# Substitutions in a minibinder against a Trametes Copia-like protein

The starting design was a 64-residue minibinder, two helices joined by a loop, with both helices lying against its target, a Retrotransposon Copia-like N-terminal domain-containing protein from Trametes.

Starting design: SLEDALEELDSREKEFREAIAVLKKRKRESGGSGEHPSPRSLKITKEFSKYLKEQRKKLEKAMQ

Target, possibly a single domain of the protein: MAQSLDFPEMLLWPDYMHLLGHSNWSGWKRRIRLVCETRGLLAHLDGSTPRPMQSAAHAAQVEVWKRNDSWLRFLLAWNIANKVDISVEGIPAADIWHQLLVKYDRI

The binder's first helix ran past the target's R67, W71, F74 and L12, and its loop reached the target's N82. The second helix laid I44 and F48 against the target's F74 and formed salt bridges with the target's E63, R73 and E89.

All structures and binding changes here were computed, not measured. Each trial was made from the best design so far and compared with it, and substitutions were carried forward only where stated.

## Trial 1: P to I at position 37

The substitution was predicted to be neutral. Isoleucine rested against the target's W78 as proline had, so either nonpolar side chain seemed adequate at this loop position.

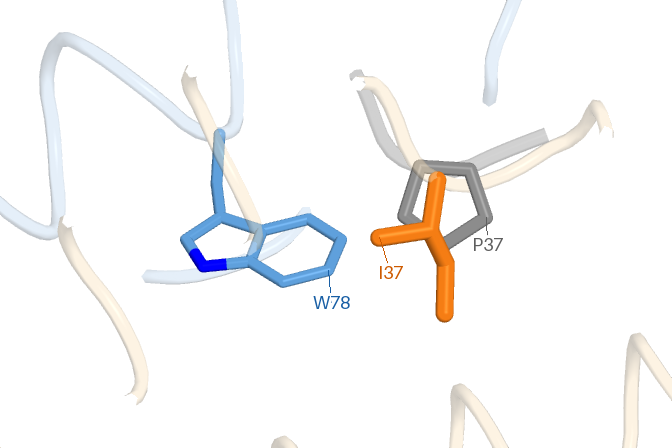
P to I at position 37 beside the target's W78, with the old side chain gray, the new one orange and target residues blue. Dashes in these pictures mark polar contacts in a single prediction; some don't hold up in repeat predictions, and the text doesn't count them.

## Trial 2: E to Q at position 8, S to A at position 11

The modelled interface improved, and both substitutions were carried forward. In the first helix, Q8 gave up glutamate's salt bridge to the target's R67 but stayed against it, while position 11 had no stable contact before or after. The contacts did not explain the gain, although alanine generally favors helices.

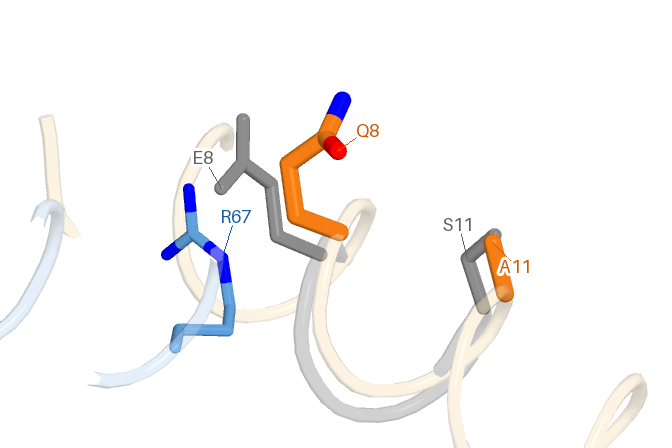
E to Q at position 8 and S to A at position 11, with the target's R67.

## Trial 3: E to I at position 47

Predicted affinity decreased sharply. E47, in the second helix, had formed a salt bridge with the target's R73, which isoleucine cannot do. The variant could not be placed reliably, so that explanation remained an inference.

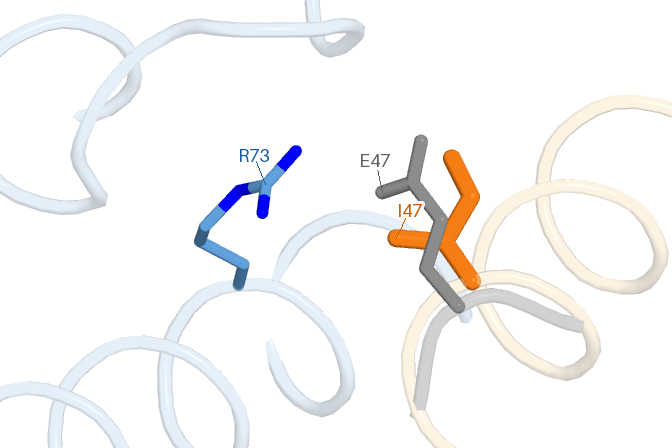
E to I at position 47, with the target's R73.

## Trial 4: S to N at position 38, K to H at position 43

This pair gave a poorer predicted binder. In the loop, N38 gained a hydrogen bond to the target's N82 while E35 lost its own. H43 still touched the target's E89, but a mostly neutral histidine may suit that acid less than lysine did.

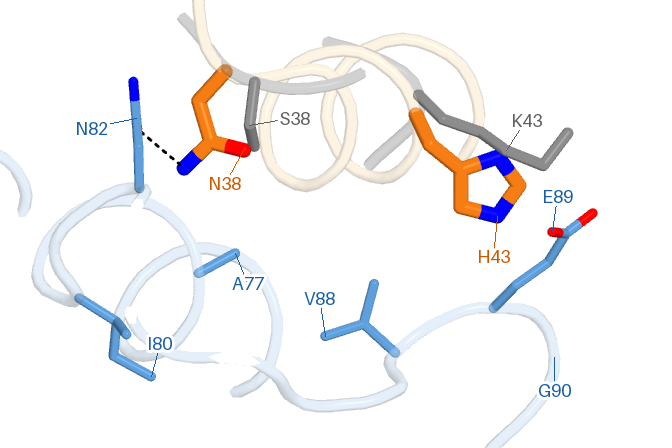
S to N at position 38 and K to H at position 43, with target residues including N82 and E89.

## Trial 5: S to Q at position 41

The predicted effect was positive, and Q41 was kept. Early in the second helix, serine had hydrogen-bonded to the target's A77 backbone. Glutamine bonded to the backbone of the target's W78 and stayed packed against that residue, while the binder's R40 settled against the target's A77. The longer reach may have outweighed the loss of contacts by the binder's A19 and E35.

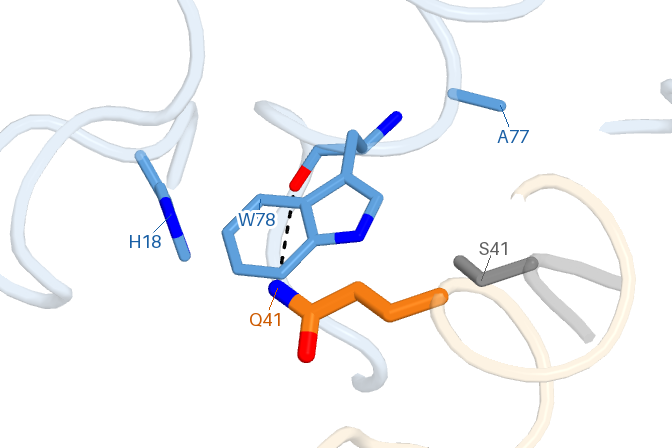
S to Q at position 41, with the target's H18, A77 and W78.

## Trial 6: L to V at position 23, E to D at position 47

The modelled interface deteriorated. In the first helix, V23 still met the target's W78 but no longer its L12. D47 preserved the salt bridge to the target's R73, while the binder's E15 lost its bridge to the target's R39. Either shortened side chain could have been responsible.

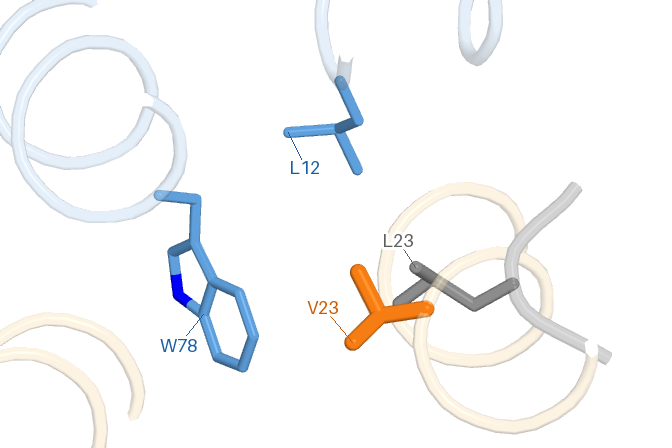
L to V at position 23, with the target's L12 and W78.

## Trial 7: E to A at position 35, I to L at position 44

Together these were predicted to be strongly deleterious, and no dependable arrangement of the complex emerged. E35 had sat near the target's like-charged D15, and I44 against its R73, F74 and A77. Removing a repulsion would ordinarily help, which cast suspicion on leucine's different branching, but neither substitution was tested alone.

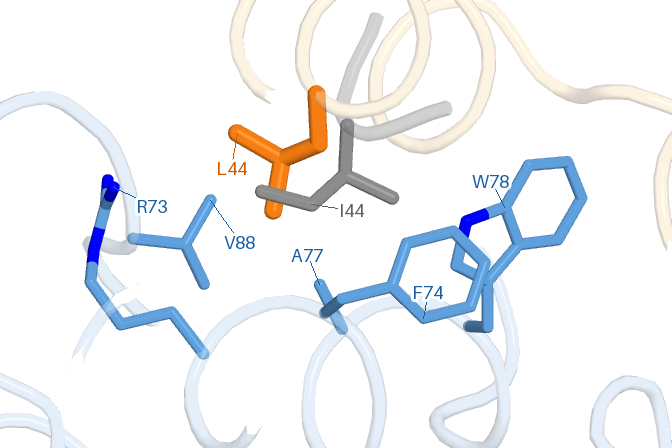
I to L at position 44, with target residues including R73, F74 and A77.

## Trial 8: E to P at position 47

The result was a much poorer predicted binder, whose placement was uncertain. Proline could not replace the salt bridge to the target's R73 and probably also disturbed the second helix.

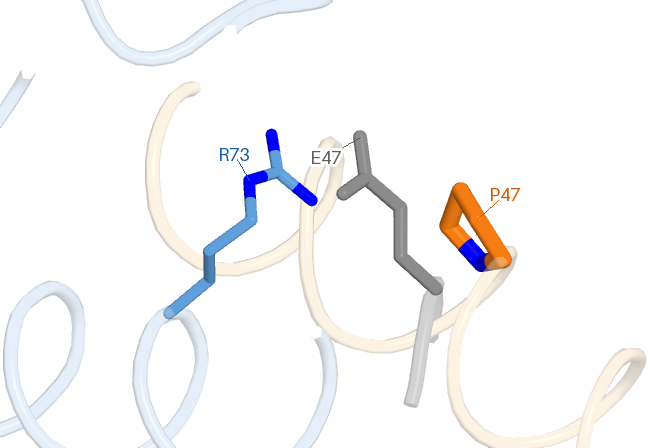
E to P at position 47, with the target's R73.

## Trial 9: Q to E at position 41

Predicted affinity decreased greatly. E41 stayed against the target's W78 but hydrogen-bonded through its own backbone instead of its side chain. Glutamate has glutamine's shape without its hydrogen-bond donor, so the likely costs were that missing donor and a charge beside an aromatic surface.

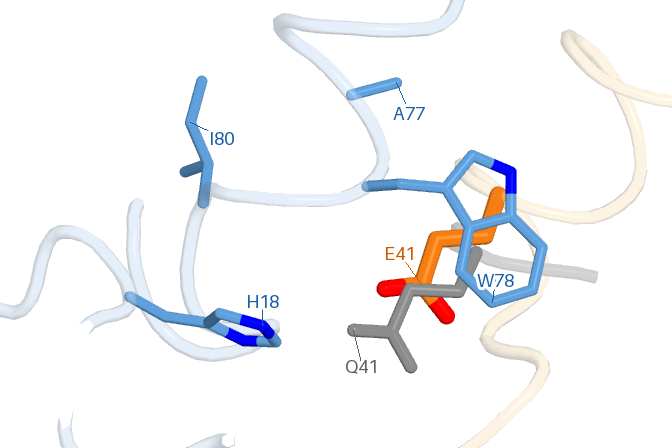
Q to E at position 41, with the target's H18, A77, W78 and I80.

## Trial 10: I to M at position 44

The predicted effect was strongly negative. Methionine kept isoleucine's contacts with the target's R73, F74 and A77 and added its V88, but the first helix lost packing on the target's W71 and L12. Isoleucine's compact shape may have let both helices sit closely.

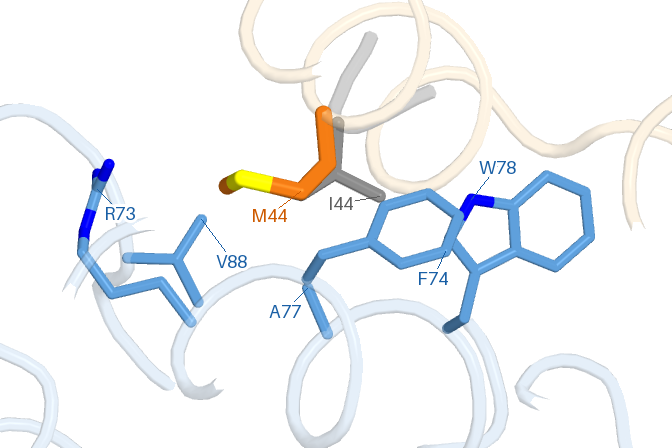
I to M at position 44, with target residues including F74, A77 and V88.

## Trial 11: R to M at position 26

Predicted affinity was essentially unchanged. R26, late in the first helix, had hydrogen-bonded to the target's L12 backbone, whereas methionine found no lasting partner. Nearby packing rearranged, and the bond appeared dispensable.

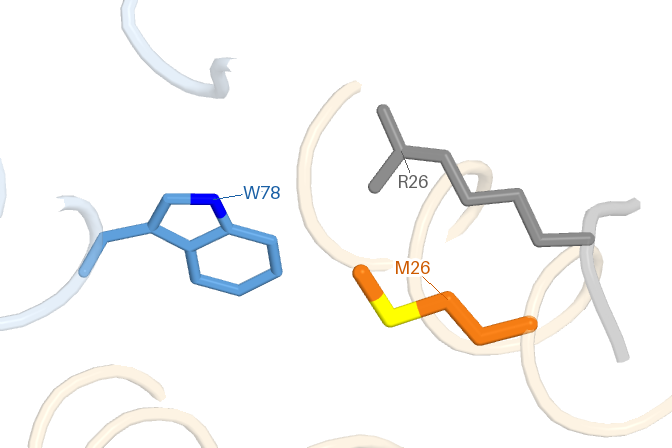
R to M at position 26, with the target's W78 and the old binder overlaid on the new pose.

## Trial 12: V to F at position 22, K to Q at position 58

The modelled interface deteriorated markedly. Neither residue at position 22 engaged the target consistently. Late in the second helix, Q58 lost lysine's salt bridge to the target's E63. That was a plausible cause, though an indirect effect of phenylalanine's bulk could not be excluded.

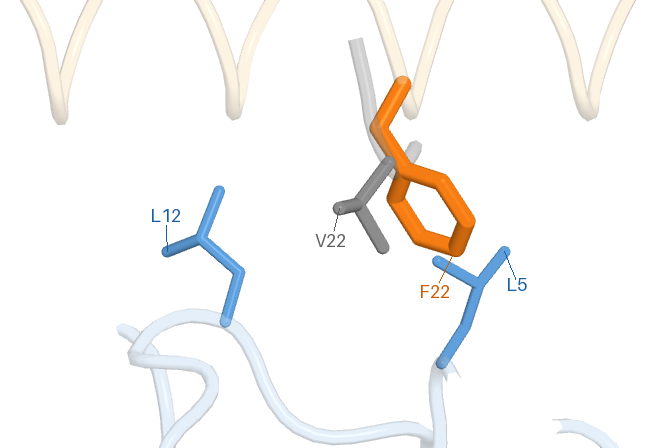
V to F at position 22, with the target's L5 and L12.

## Trial 13: Q to H at position 55

This substitution was predicted to be deleterious. In the second helix, glutamine's hydrogen bond to the target's E63 gave way to packing on its E63 and R67. The binder's L9 and L52 gained contacts while Q8, R12 and E15 lost some, suggesting that the ring unsettled the first helix.

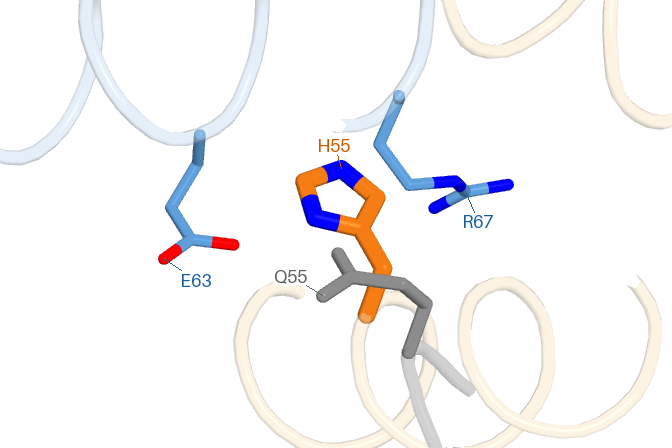
Q to H at position 55, with the target's E63 and R67.

## Trial 14: Q to M at position 55

Methionine made a far poorer predicted binder. It touched the target's E63 without glutamine's hydrogen bond, and the binder's R12 and E15 again lost packing. A nonpolar side chain seemed to suit this acidic neighbor even less than histidine.

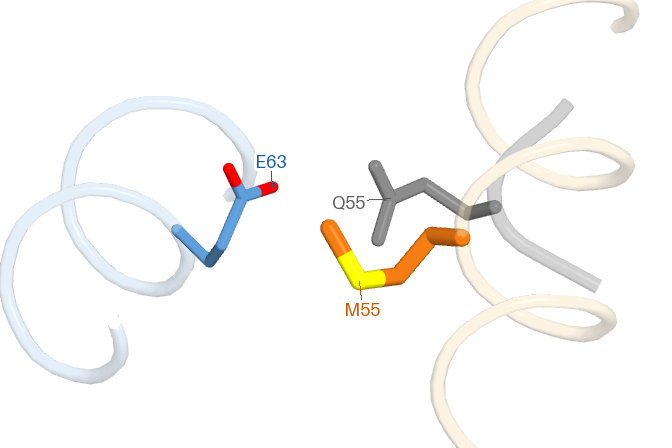
Q to M at position 55, with the target's E63.

## Trial 15: A to W at position 19, S to L at position 38

A large decrease in predicted affinity followed. A19 had touched the target's L12, and tryptophan also reached its F7 and F74, while L38 only grazed serine's former partner, the target's N82. The binder shifted and lost first-helix packing on the target's R67, perhaps because tryptophan acted as a wedge, though the loop change may have contributed.

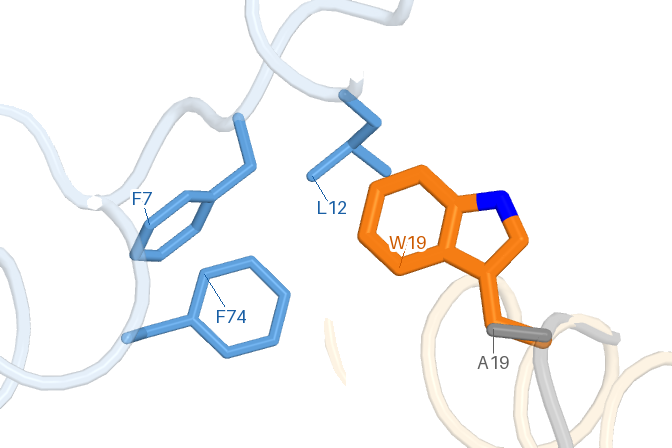
A to W at position 19, with the target's F7, L12 and F74 and the old binder overlaid on the new pose.

## Trial 16: E to D at position 15, R to H at position 40

The combination was predicted to be highly deleterious. D15 kept the bonds to the target's R39 and W71 but lost contact with its L11. H40 lay against the target's V88, without arginine's hydrogen bonds to the target backbone at A81 and V84. Reduced reach at either position may have been the cause.

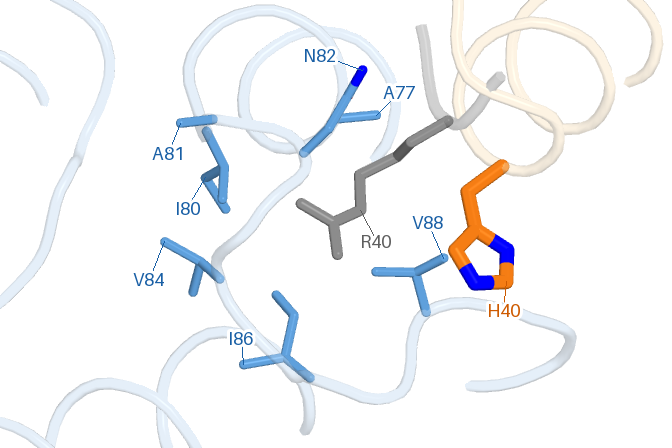
R to H at position 40, with target residues including A81, V84 and V88.

## Trial 17: R to L at position 12

Predicted affinity increased greatly, and this became the best design so far. The binder's R12 had packed on the target's R67 and W71, holding a positive charge near the target's R39 and R67. Leucine kept the packing without the charge, so relief of repulsion was the likely reason. The gain came even though the binder's Y51 and Q55 lost hydrogen bonds to the target's R67 and E63, respectively.

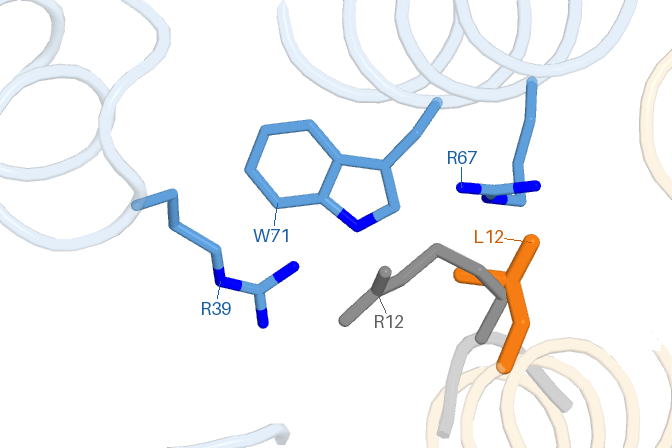
R to L at position 12, with the target's R39, R67 and W71.

## Trial 18: E to L at position 15

The predicted effect was negative. Leucine spread over the target's L5, F7, P8 and L11 but gave up the salt bridge to its R39 and the hydrogen bond to its W71. Extra nonpolar contact apparently did not repay the loss of a well-paired charge.

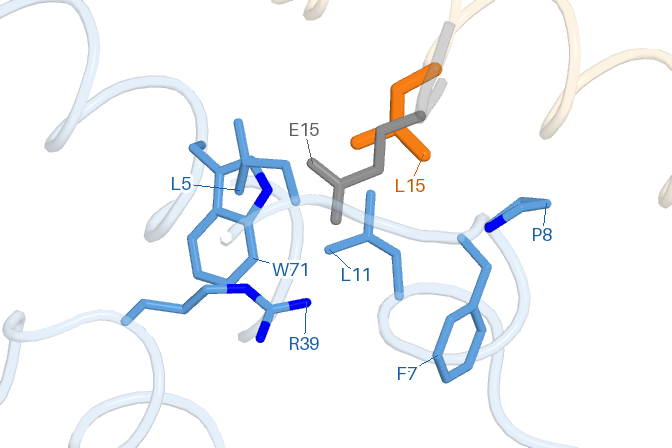
E to L at position 15, with target residues including L11, R39 and W71.

## Trial 19: D to A at position 10, F to V at position 16

The modelled interface deteriorated. Position 10 had no regular target partner in either form. F16 had rested on the target's F74, which valine did not reach, so lost aromatic packing was the likelier cause, though it was not isolated.

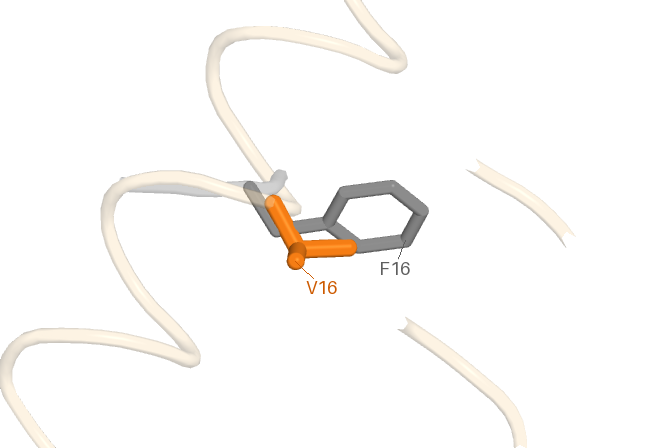
F to V at position 16, with the old binder overlaid on the new pose and no target residue near enough to draw.

## The final design

The best design overall came from trial 17 and was a far better predicted binder than the start, with a confidently modelled interface. It carried E to Q at position 8, S to A at position 11, R to L at position 12 and S to Q at position 41.

Final design: SLEDALEQLDALEKEFREAIAVLKKRKRESGGSGEHPSPRQLKITKEFSKYLKEQRKKLEKAMQ

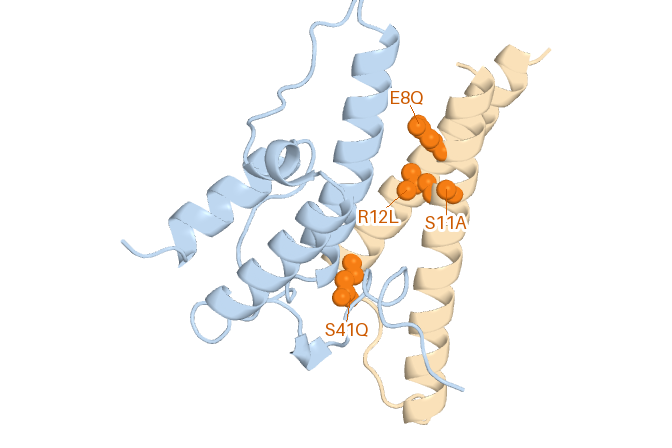
The final complex, with the target pale blue, the binder pale orange and side chains that differ from the start as orange spheres.

## What this target wants from a binder

The predictions favored a closely fitted nonpolar face over the target's W71, F74 and W78, supplied by the binder's L12, F16, L23, I44 and F48. At position 12, near the target's arginines, leucine was much preferred to another positive charge. At position 41, glutamine, able to donate a hydrogen bond to the target backbone, was preferred to serine or glutamate.

Around that face, the favored design paired E15, K43, E47 and K58 with the target's R39, E89, R73 and E63, respectively, and kept R40 for backbone hydrogen bonds and glutamine at position 55. Evidence for positions 16, 23, 40, 43 and 58 came only from paired substitutions, and F48 was never varied.

The predictions argued against replacing paired charges with nonpolar residues, putting proline within the second helix, reshaping I44 and, less certainly, adding bulk at position 19. Additional contacts alone did not make a better predicted binder.